# Nanobody substitutions against a Bacteroidales Arm DNA-binding domain

The target is an Arm DNA-binding domain-containing protein from Bacteroidales.

Target sequence: MPTVVVRFETCKKAIGYGTVYYRIYKGHNRRMEFSSHLHLPTSSWDETTKTIRGEHPKACLFRAQMEADLRLLNRIITEDVTGRLTMGDMIAIFKHQRTIIK

Starting nanobody, numbered sequentially rather than by an antibody scheme: QVQLQESGGGLVQPGGSLRLSCAASGFPVGDYSMSWVRQAPGEGREWVSLILASNSRTYYVDSVKGRFTIARDNVKNTLYLLMDSLKSDDTAVYYCAKHPGYDEFDASEYWGQGTQVTVSS

The two are predicted to dock like this:
Amino acid sequence: MPTVVVRFETCKKAIGYGTVYYRIYKGHNRRMEFSSHLHLPTSSWDETTKTIRGEHPKACLFRAQMEADLRLLNRIITEDVTGRLTMGDMIAIFKHQRTIIK
Amino acid sequence: QVQLQESGGGLVQPGGSLRLSCAASGFPVGDYSMSWVRQAPGEGREWVSLILASNSRTYYVDSVKGRFTIARDNVKNTLYLLMDSLKSDDTAVYYCAKHPGYDEFDASEYWGQGTQVTVSS
Repeated sequence: MPTVVVRFETCKKAIGYGTVYYRIYKGHNRRMEFSSHLHLPTSSWDETTKTIRGEHPKACLFRAQMEADLRLLNRIITEDVTGRLTMGDMIAIFKHQRTIIK
Repeated sequence: QVQLQESGGGLVQPGGSLRLSCAASGFPVGDYSMSWVRQAPGEGREWVSLILASNSRTYYVDSVKGRFTIARDNVKNTLYLLMDSLKSDDTAVYYCAKHPGYDEFDASEYWGQGTQVTVSS
């Protein structure tokens, strides 16, 4: 069964900032990764829990977006009962159906 | 090596029809999920339609359902968007996009240069 994990990558050119990525694993040692485009300070990222800290409105907005994104990705995975979707298919469907929270 | 060339755009009256083509080279169009994306002046990009690599299942944004049809011809290596009952809100530059394949780690799309569709009364 495919799985989705969150990865935070620090930016070398914008010290103190990073970007959240989503990574899908499917099959034997196969993975595919894409950007969430959520750009936040490293101080806002909790690597141990894989969560976004803080009660600032922007942090709350990003946390809600990441939660919604993961819910959609997991729904795409679980609705593929035959297992015939490739990771590329799943990401294409996600991008087509993603809603940006305001 | 991957190249996508859109064509078939133009000026059409409301209620009219157009067929957009996307000639692909450097990859077999049937092996990859493919999308049409549009961008109206001053707006962000909107995902219009998707055809899946694995099963050719199609998806459409709600505003074009029942009016637009995505299709591909694997012999000609070409993706199509058949647009019927066009409205002024459909005015945009339309892009063909190739989604990443089975063994690619980074899920970056390739885009064509786009073709202009103008629906004007």

Every structure and binding verdict here comes from a computed prediction, with nothing measured.

## 1. S33W

S33W, in the nanobody's CDR1, is predicted to be severely damaging. In the starting design, our first reference, S33 forms a hydrogen bond with target D89. With tryptophan there, no reliable binding arrangement emerges. The likely problem is space, since a large double ring replaces a small side chain right beside the target's helix.

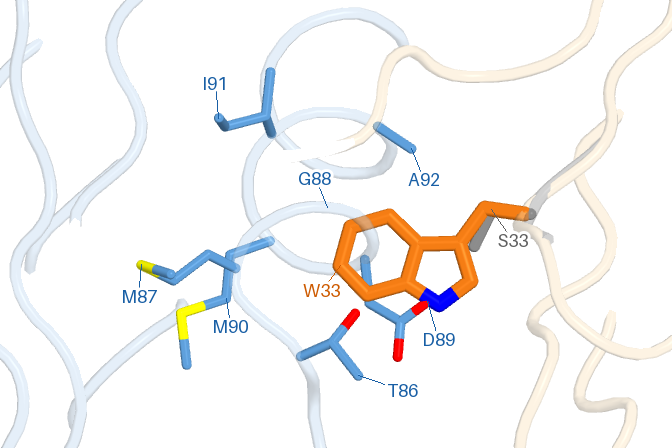
S33W is overlaid on the reference pose beside target residues T86 to A92, with the old side chain gray, the new one orange and the target's residues blue. Each close-up shows one of several predicted models, with close polar atoms joined by dashes; the text goes by what most predictions agree on, which may be fewer bonds.

## 2. L52Y

In CDR2, L52Y is predicted to diminish binding sharply. The reference leucine rests against target D89 and I93, whereas the tyrosine candidate cannot be placed with confidence. A longer, rigid ring may fit poorly on a patch of helix that accommodates leucine.

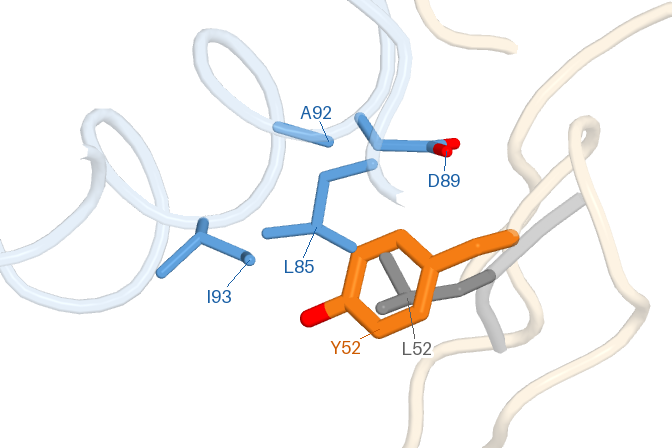
L52Y is shown with target L85, D89, A92 and I93.

## 3. L50H

The prediction for L50H is a large loss of binding. L50, also in CDR2, lies against target A92, I93 and H96, and the modelled complex becomes uncertain once it is replaced. Histidine's polar ring is plausibly a poor partner for this largely nonpolar surface.

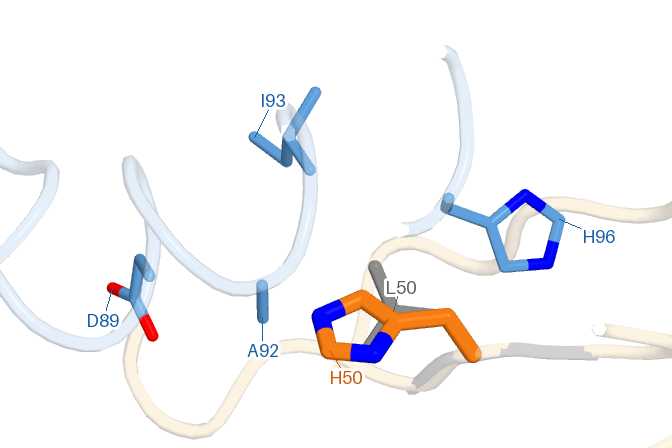
L50H is laid onto the reference pose near target D89, A92, I93 and H96.

## 4. L50G

L50G is also predicted to be highly damaging. Glycine removes the side chain that touches target A92, I93 and H96, and no dependable pose results. It probably leaves a gap where leucine buries hydrophobic surface.

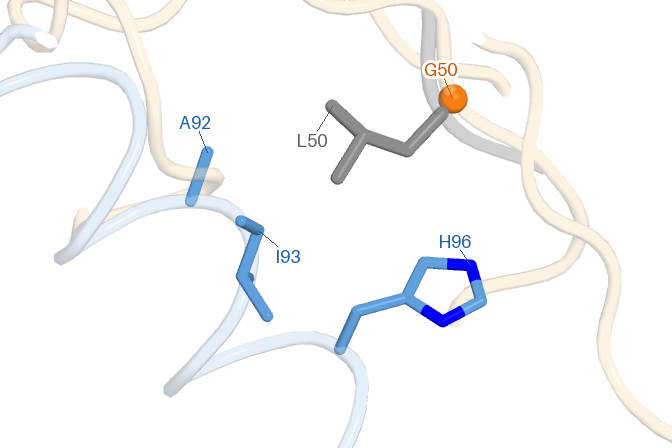
L50G is superimposed on the reference pose with target A92, I93 and H96.

## 5. S33Q

Predicted binding falls steeply with S33Q. Glutamine could in principle replace serine's hydrogen bond to target D89, yet this candidate has no convincing docked arrangement. Together with the tryptophan result, that suggests size matters more at binder position 33 than the ability to donate a hydrogen bond.

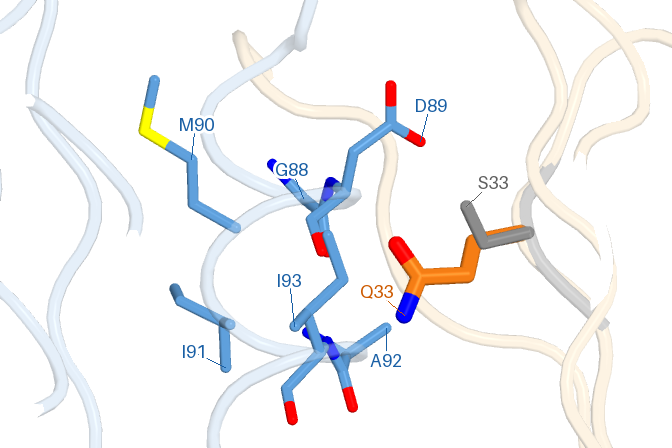
S33Q is overlaid on the reference pose alongside target residues G88 to I93.

## 6. Y59L

Y59L is predicted to be tolerated, with about the same binding as the reference. Tyrosine at this CDR2 position leans on target I93 and H96, and leucine keeps both contacts. Hydrophobic bulk seems sufficient here, without a ring or hydroxyl. As there is no clear gain, Y59 stays.

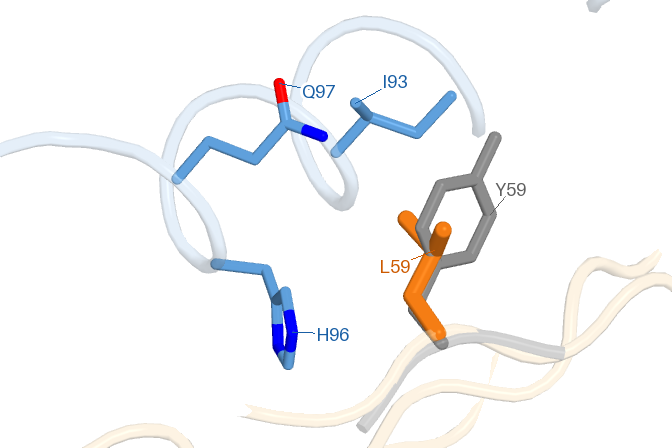
Y59L appears beside target I93, H96 and Q97.

## 7. L52H

L52H is predicted to diminish binding greatly. Leucine's packing against target D89 and I93 gives way to a complex too uncertain to interpret. Like tyrosine, histidine brings a flat ring with polar atoms, which may suit this spot less than a branched hydrocarbon does.

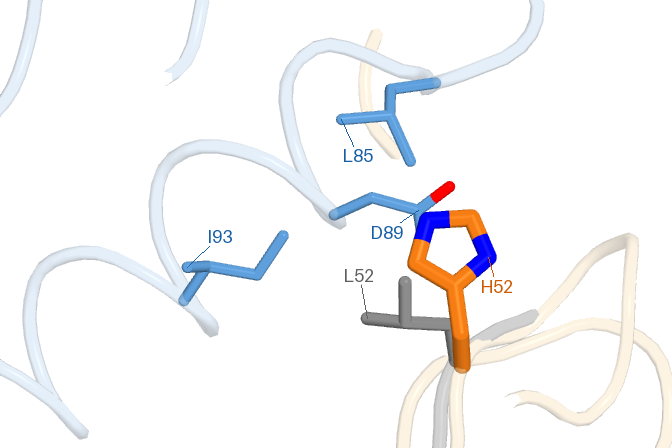
L52H is laid onto the reference pose near target L85, D89 and I93.

## 8. L52N

A heavy loss of binding is predicted for L52N. The candidate has no trustworthy pose to compare with leucine's contacts at target D89 and I93. Asparagine is close to leucine in size, so bulk alone is unlikely to explain the results at this position. All three replacements add polarity, pointing to a need for nonpolar contact with I93.

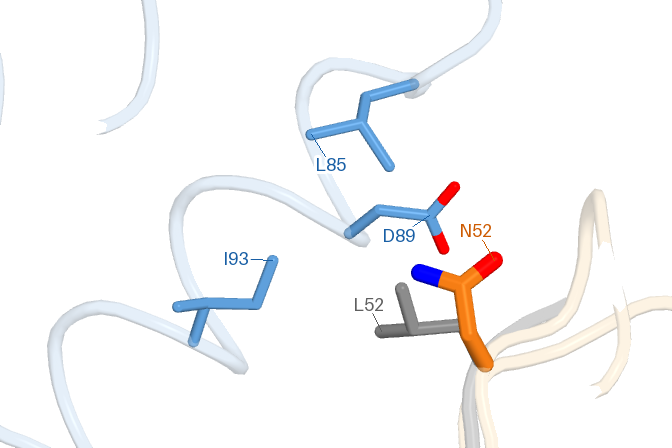
L52N is superimposed on the reference pose with target L85, D89 and I93.

## 9. E109W

In CDR3, E109W is predicted to be strongly damaging. The reference glutamate lies against target K95 and forms a salt bridge with it, while the tryptophan candidate cannot be docked reliably. Losing the charge pair is a plausible cause, although this substitution cannot separate that from the added bulk.

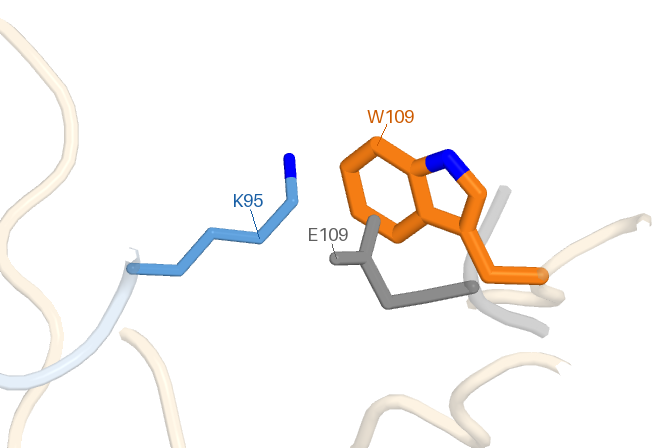
E109W is shown next to target K95.

## 10. Y102D

Y102D is predicted to boost binding, and this candidate becomes the reference. The CDR3 tyrosine rests on target R30 and hydrogen bonds to it. Aspartate instead sits against target T86 and M87, with hydrogen bonds to the backbone of M87 and G88.

Those two residues begin a helix. Backbone NH groups in a helix's first turn lack their usual partners, so a short, negatively charged side chain is well suited to cap them. That interaction may account for the gain.

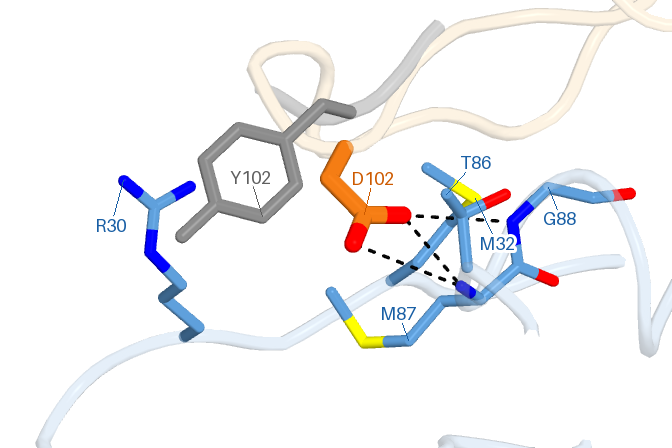
Y102D is shown among target R30, M32, T86, M87 and G88.

## 11. S33A

S33A is predicted to be advantageous and joins Y102D in the reference. Serine's hydrogen bond to target D89 disappears, and alanine only grazes G88, D89 and A92. Meanwhile, the backbone of binder S54 gains a hydrogen bond to D89.

A tiny side chain may let CDR2 settle more favorably against the helix. This fits the tryptophan and glutamine results: position 33 seems to need smallness more than a hydrogen bond of its own.

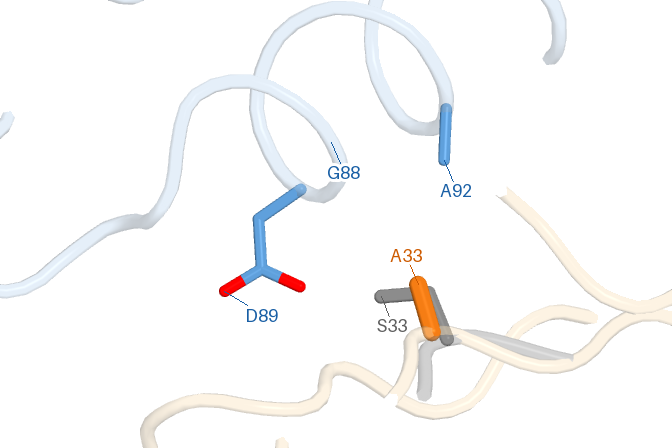
S33A appears with target G88, D89 and A92.

## 12. E104D

Predicted binding is essentially unchanged by E104D, so the reference keeps E104. Either acid at this CDR3 position makes only glancing contact with target R31 and M32. Neighboring binder D103 gains a salt bridge to target R30, but that extra contact brings no clear overall benefit.

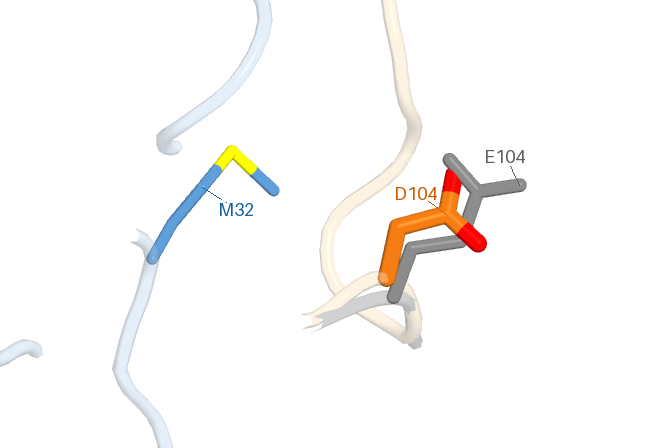
E104D is shown near target M32.

## 13. E104N

E104N is likewise predicted to be tolerated, and is not carried forward. Asparagine brushes target R31 and M32 just as glutamate does. With neither shortening nor loss of charge making much difference, this side chain appears peripheral to the interface.

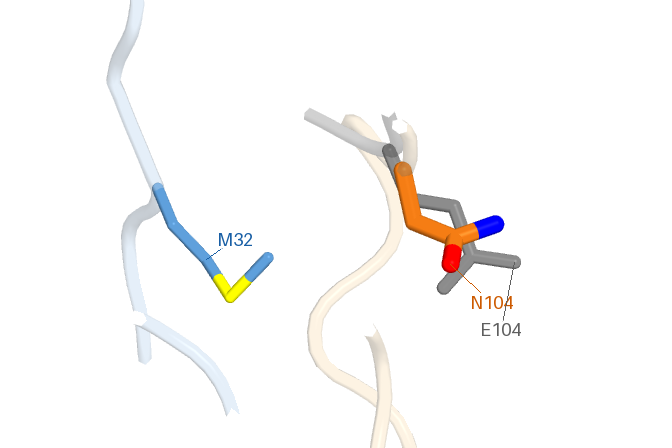
E104N is drawn beside target M32.

## 14. L50I

L50I is predicted to diminish binding. Isoleucine retains leucine's contacts with target A92 and I93 but loses the one with H96. The two side chains are equal in size and similarly hydrophobic, so shape is the likely explanation: isoleucine branches closer to the backbone and seems unable to span the same patch.

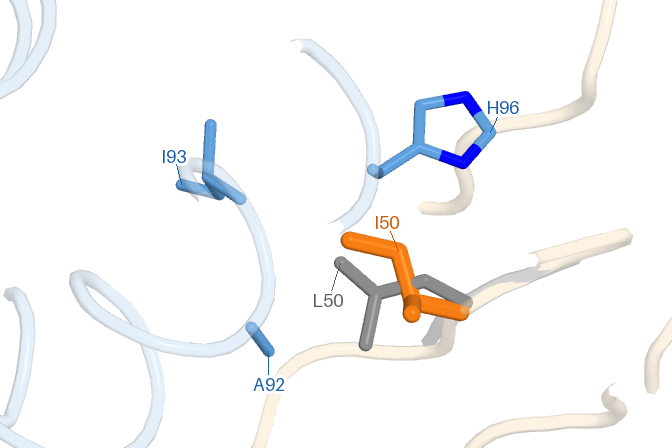
L50I is shown against target A92, I93 and H96.

## 15. D102T

D102T comes out about neutral in the prediction, and D102 stays. In the current reference, aspartate touches target T86 and M87, hydrogen bonds to the M87 backbone and forms a salt bridge with K26. Threonine keeps only the T86 contact.

The contacts do not explain why so much can be lost at so little cost. The result cautions against crediting the earlier gain wholly to charge or helix capping, since a compact polar residue may simply fit better than tyrosine.

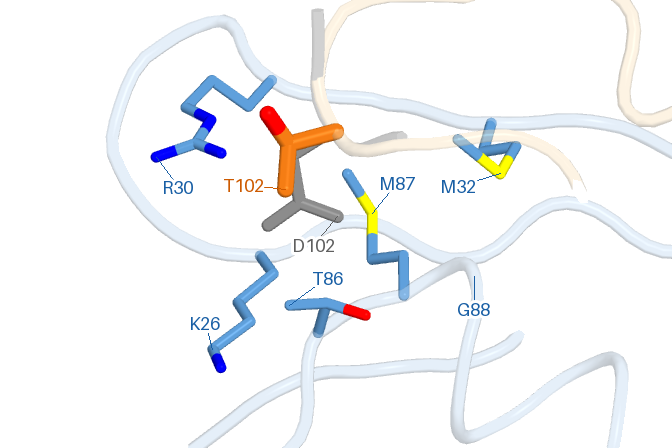
D102T is shown among target K26, R30, M32, T86, M87 and G88.

## 16. P100A

With P100A, binding is predicted to improve, and the reference now carries S33A + P100A + Y102D. Proline in CDR3 presses on target M32, whereas alanine only skims M32 and G88. Binder A107 also loses its M32 contact, but its backbone gains a hydrogen bond to target K95, one present in the starting design and absent from the preceding reference.

Removing proline's ring frees the backbone, which may let the loop adopt a better position even with less packing.

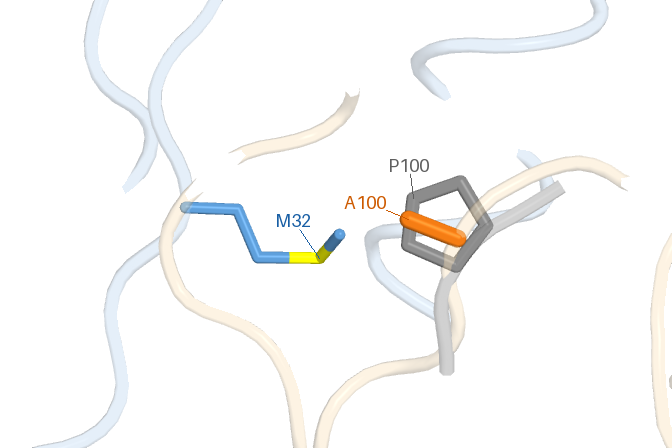
P100A appears next to target M32.

## 17. H99I

H99I is predicted to be damaging. Both side chains at this CDR3 position contact target A92, but the candidate loses the hydrogen bond between the binder's A107 backbone and target K95. The effect may therefore be indirect, with histidine helping to hold the loop in shape.

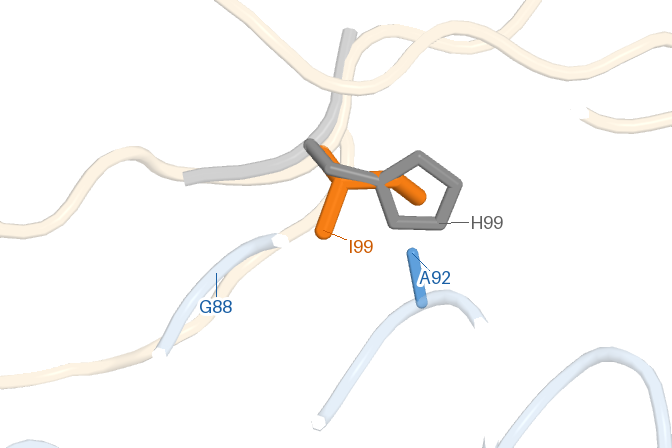
H99I is shown with target G88 and A92.

## 18. A107W

Predicted binding declines with A107W. In the reference, this CDR3 alanine touches target I91, while its backbone hydrogen bonds to K95 and to the backbone of E33. Tryptophan keeps the E33 bond and spreads across target M32, F34, G88, I91, A92 and K95.

However, the K95 hydrogen bond is gone, binder F105 loses contact with target R23, and binder D106 comes close to the like-charged target E33. The large ring probably displaces the loop enough to outweigh its added packing.

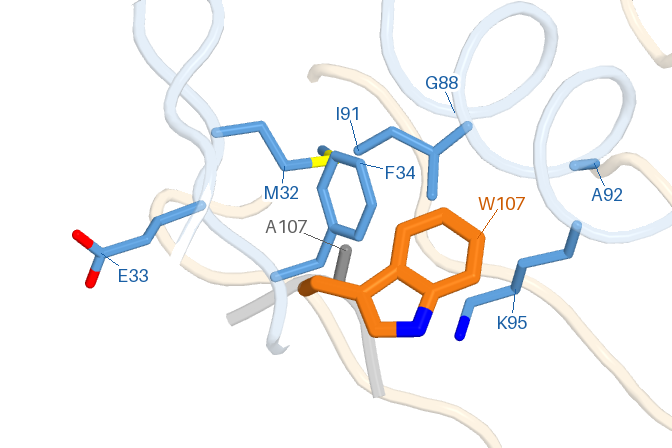
A107W is drawn with target M32, E33, F34, G88, I91, A92 and K95.

## 19. L50F

L50F is predicted to diminish binding severely. Phenylalanine contacts target A92, I93 and H96 as leucine does, and binder A100 and A107 both gain packing against target M32. But binder Y59 loses its contacts with target I93 and H96. The larger ring may push its neighbor off the helix and shift how the nanobody sits.

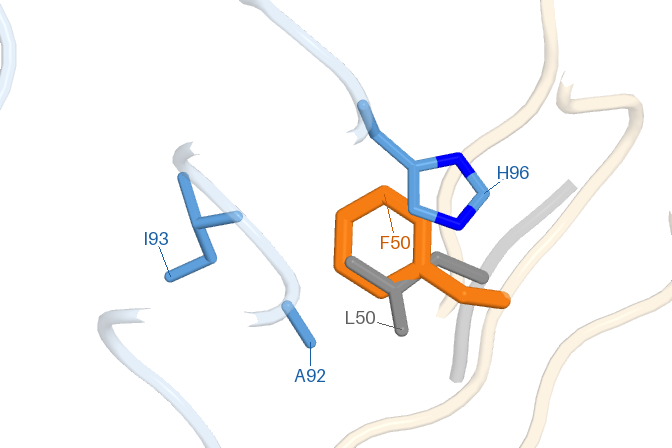
L50F is shown beside target A92, I93 and H96.

## The final design and what the target wants

The best design is candidate 16, carrying S33A + P100A + Y102D. It is predicted to bind far better than the starting nanobody, and its interface is modelled with confidence.

Final sequence: QVQLQESGGGLVQPGGSLRLSCAASGFPVGDYAMSWVRQAPGEGREWVSLILASNSRTYYVDSVKGRFTIARDNVKNTLYLLMDSLKSDDTAVYYCAKHAGDDEFDASEYWGQGTQVTVSS

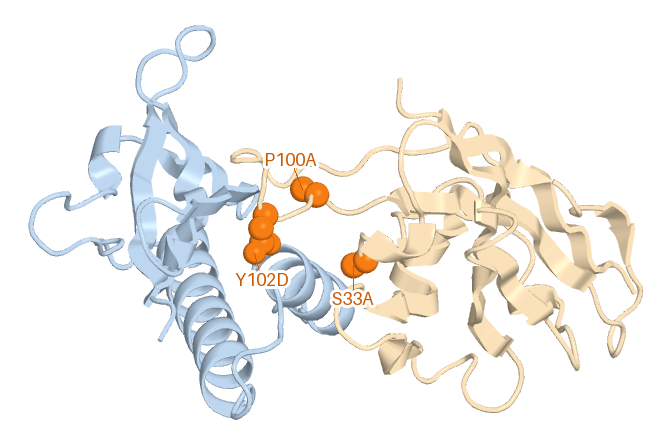
The whole final complex shows the target in pale blue and the binder in pale orange, with the side chains changed by S33A + P100A + Y102D as orange spheres.

The predictions favor a closely fitted hydrophobic surface against the target helix at A92, I93 and H96. Binder L50 and L52 are central, and leucine beats every alternative tried at both. Framework W47 adds packing against target K95 and H96, while binder position 59 accepts tyrosine or leucine. Position 33 does best with alanine, with nearby binder A53 and S54 supplying the hydrogen bonds to target D89.

In CDR3, binder F105 and A107 pair backbone to backbone with target strand residue E33, and E109 offers a negative charge to target K95. The predictions favor keeping these along with H99, and placing alanine at 100 and a compact polar residue, aspartate or threonine, at 102. Position 104 appears permissive, at least toward similar polar residues.

The changes to avoid are bulky side chains at binder positions 33 and 107, polar ones at 50 and 52, a different size or branching at 50, and a large aromatic in place of the acid at 109. Extra contacts at one position are not expected to help if they disturb the fit of its neighbors.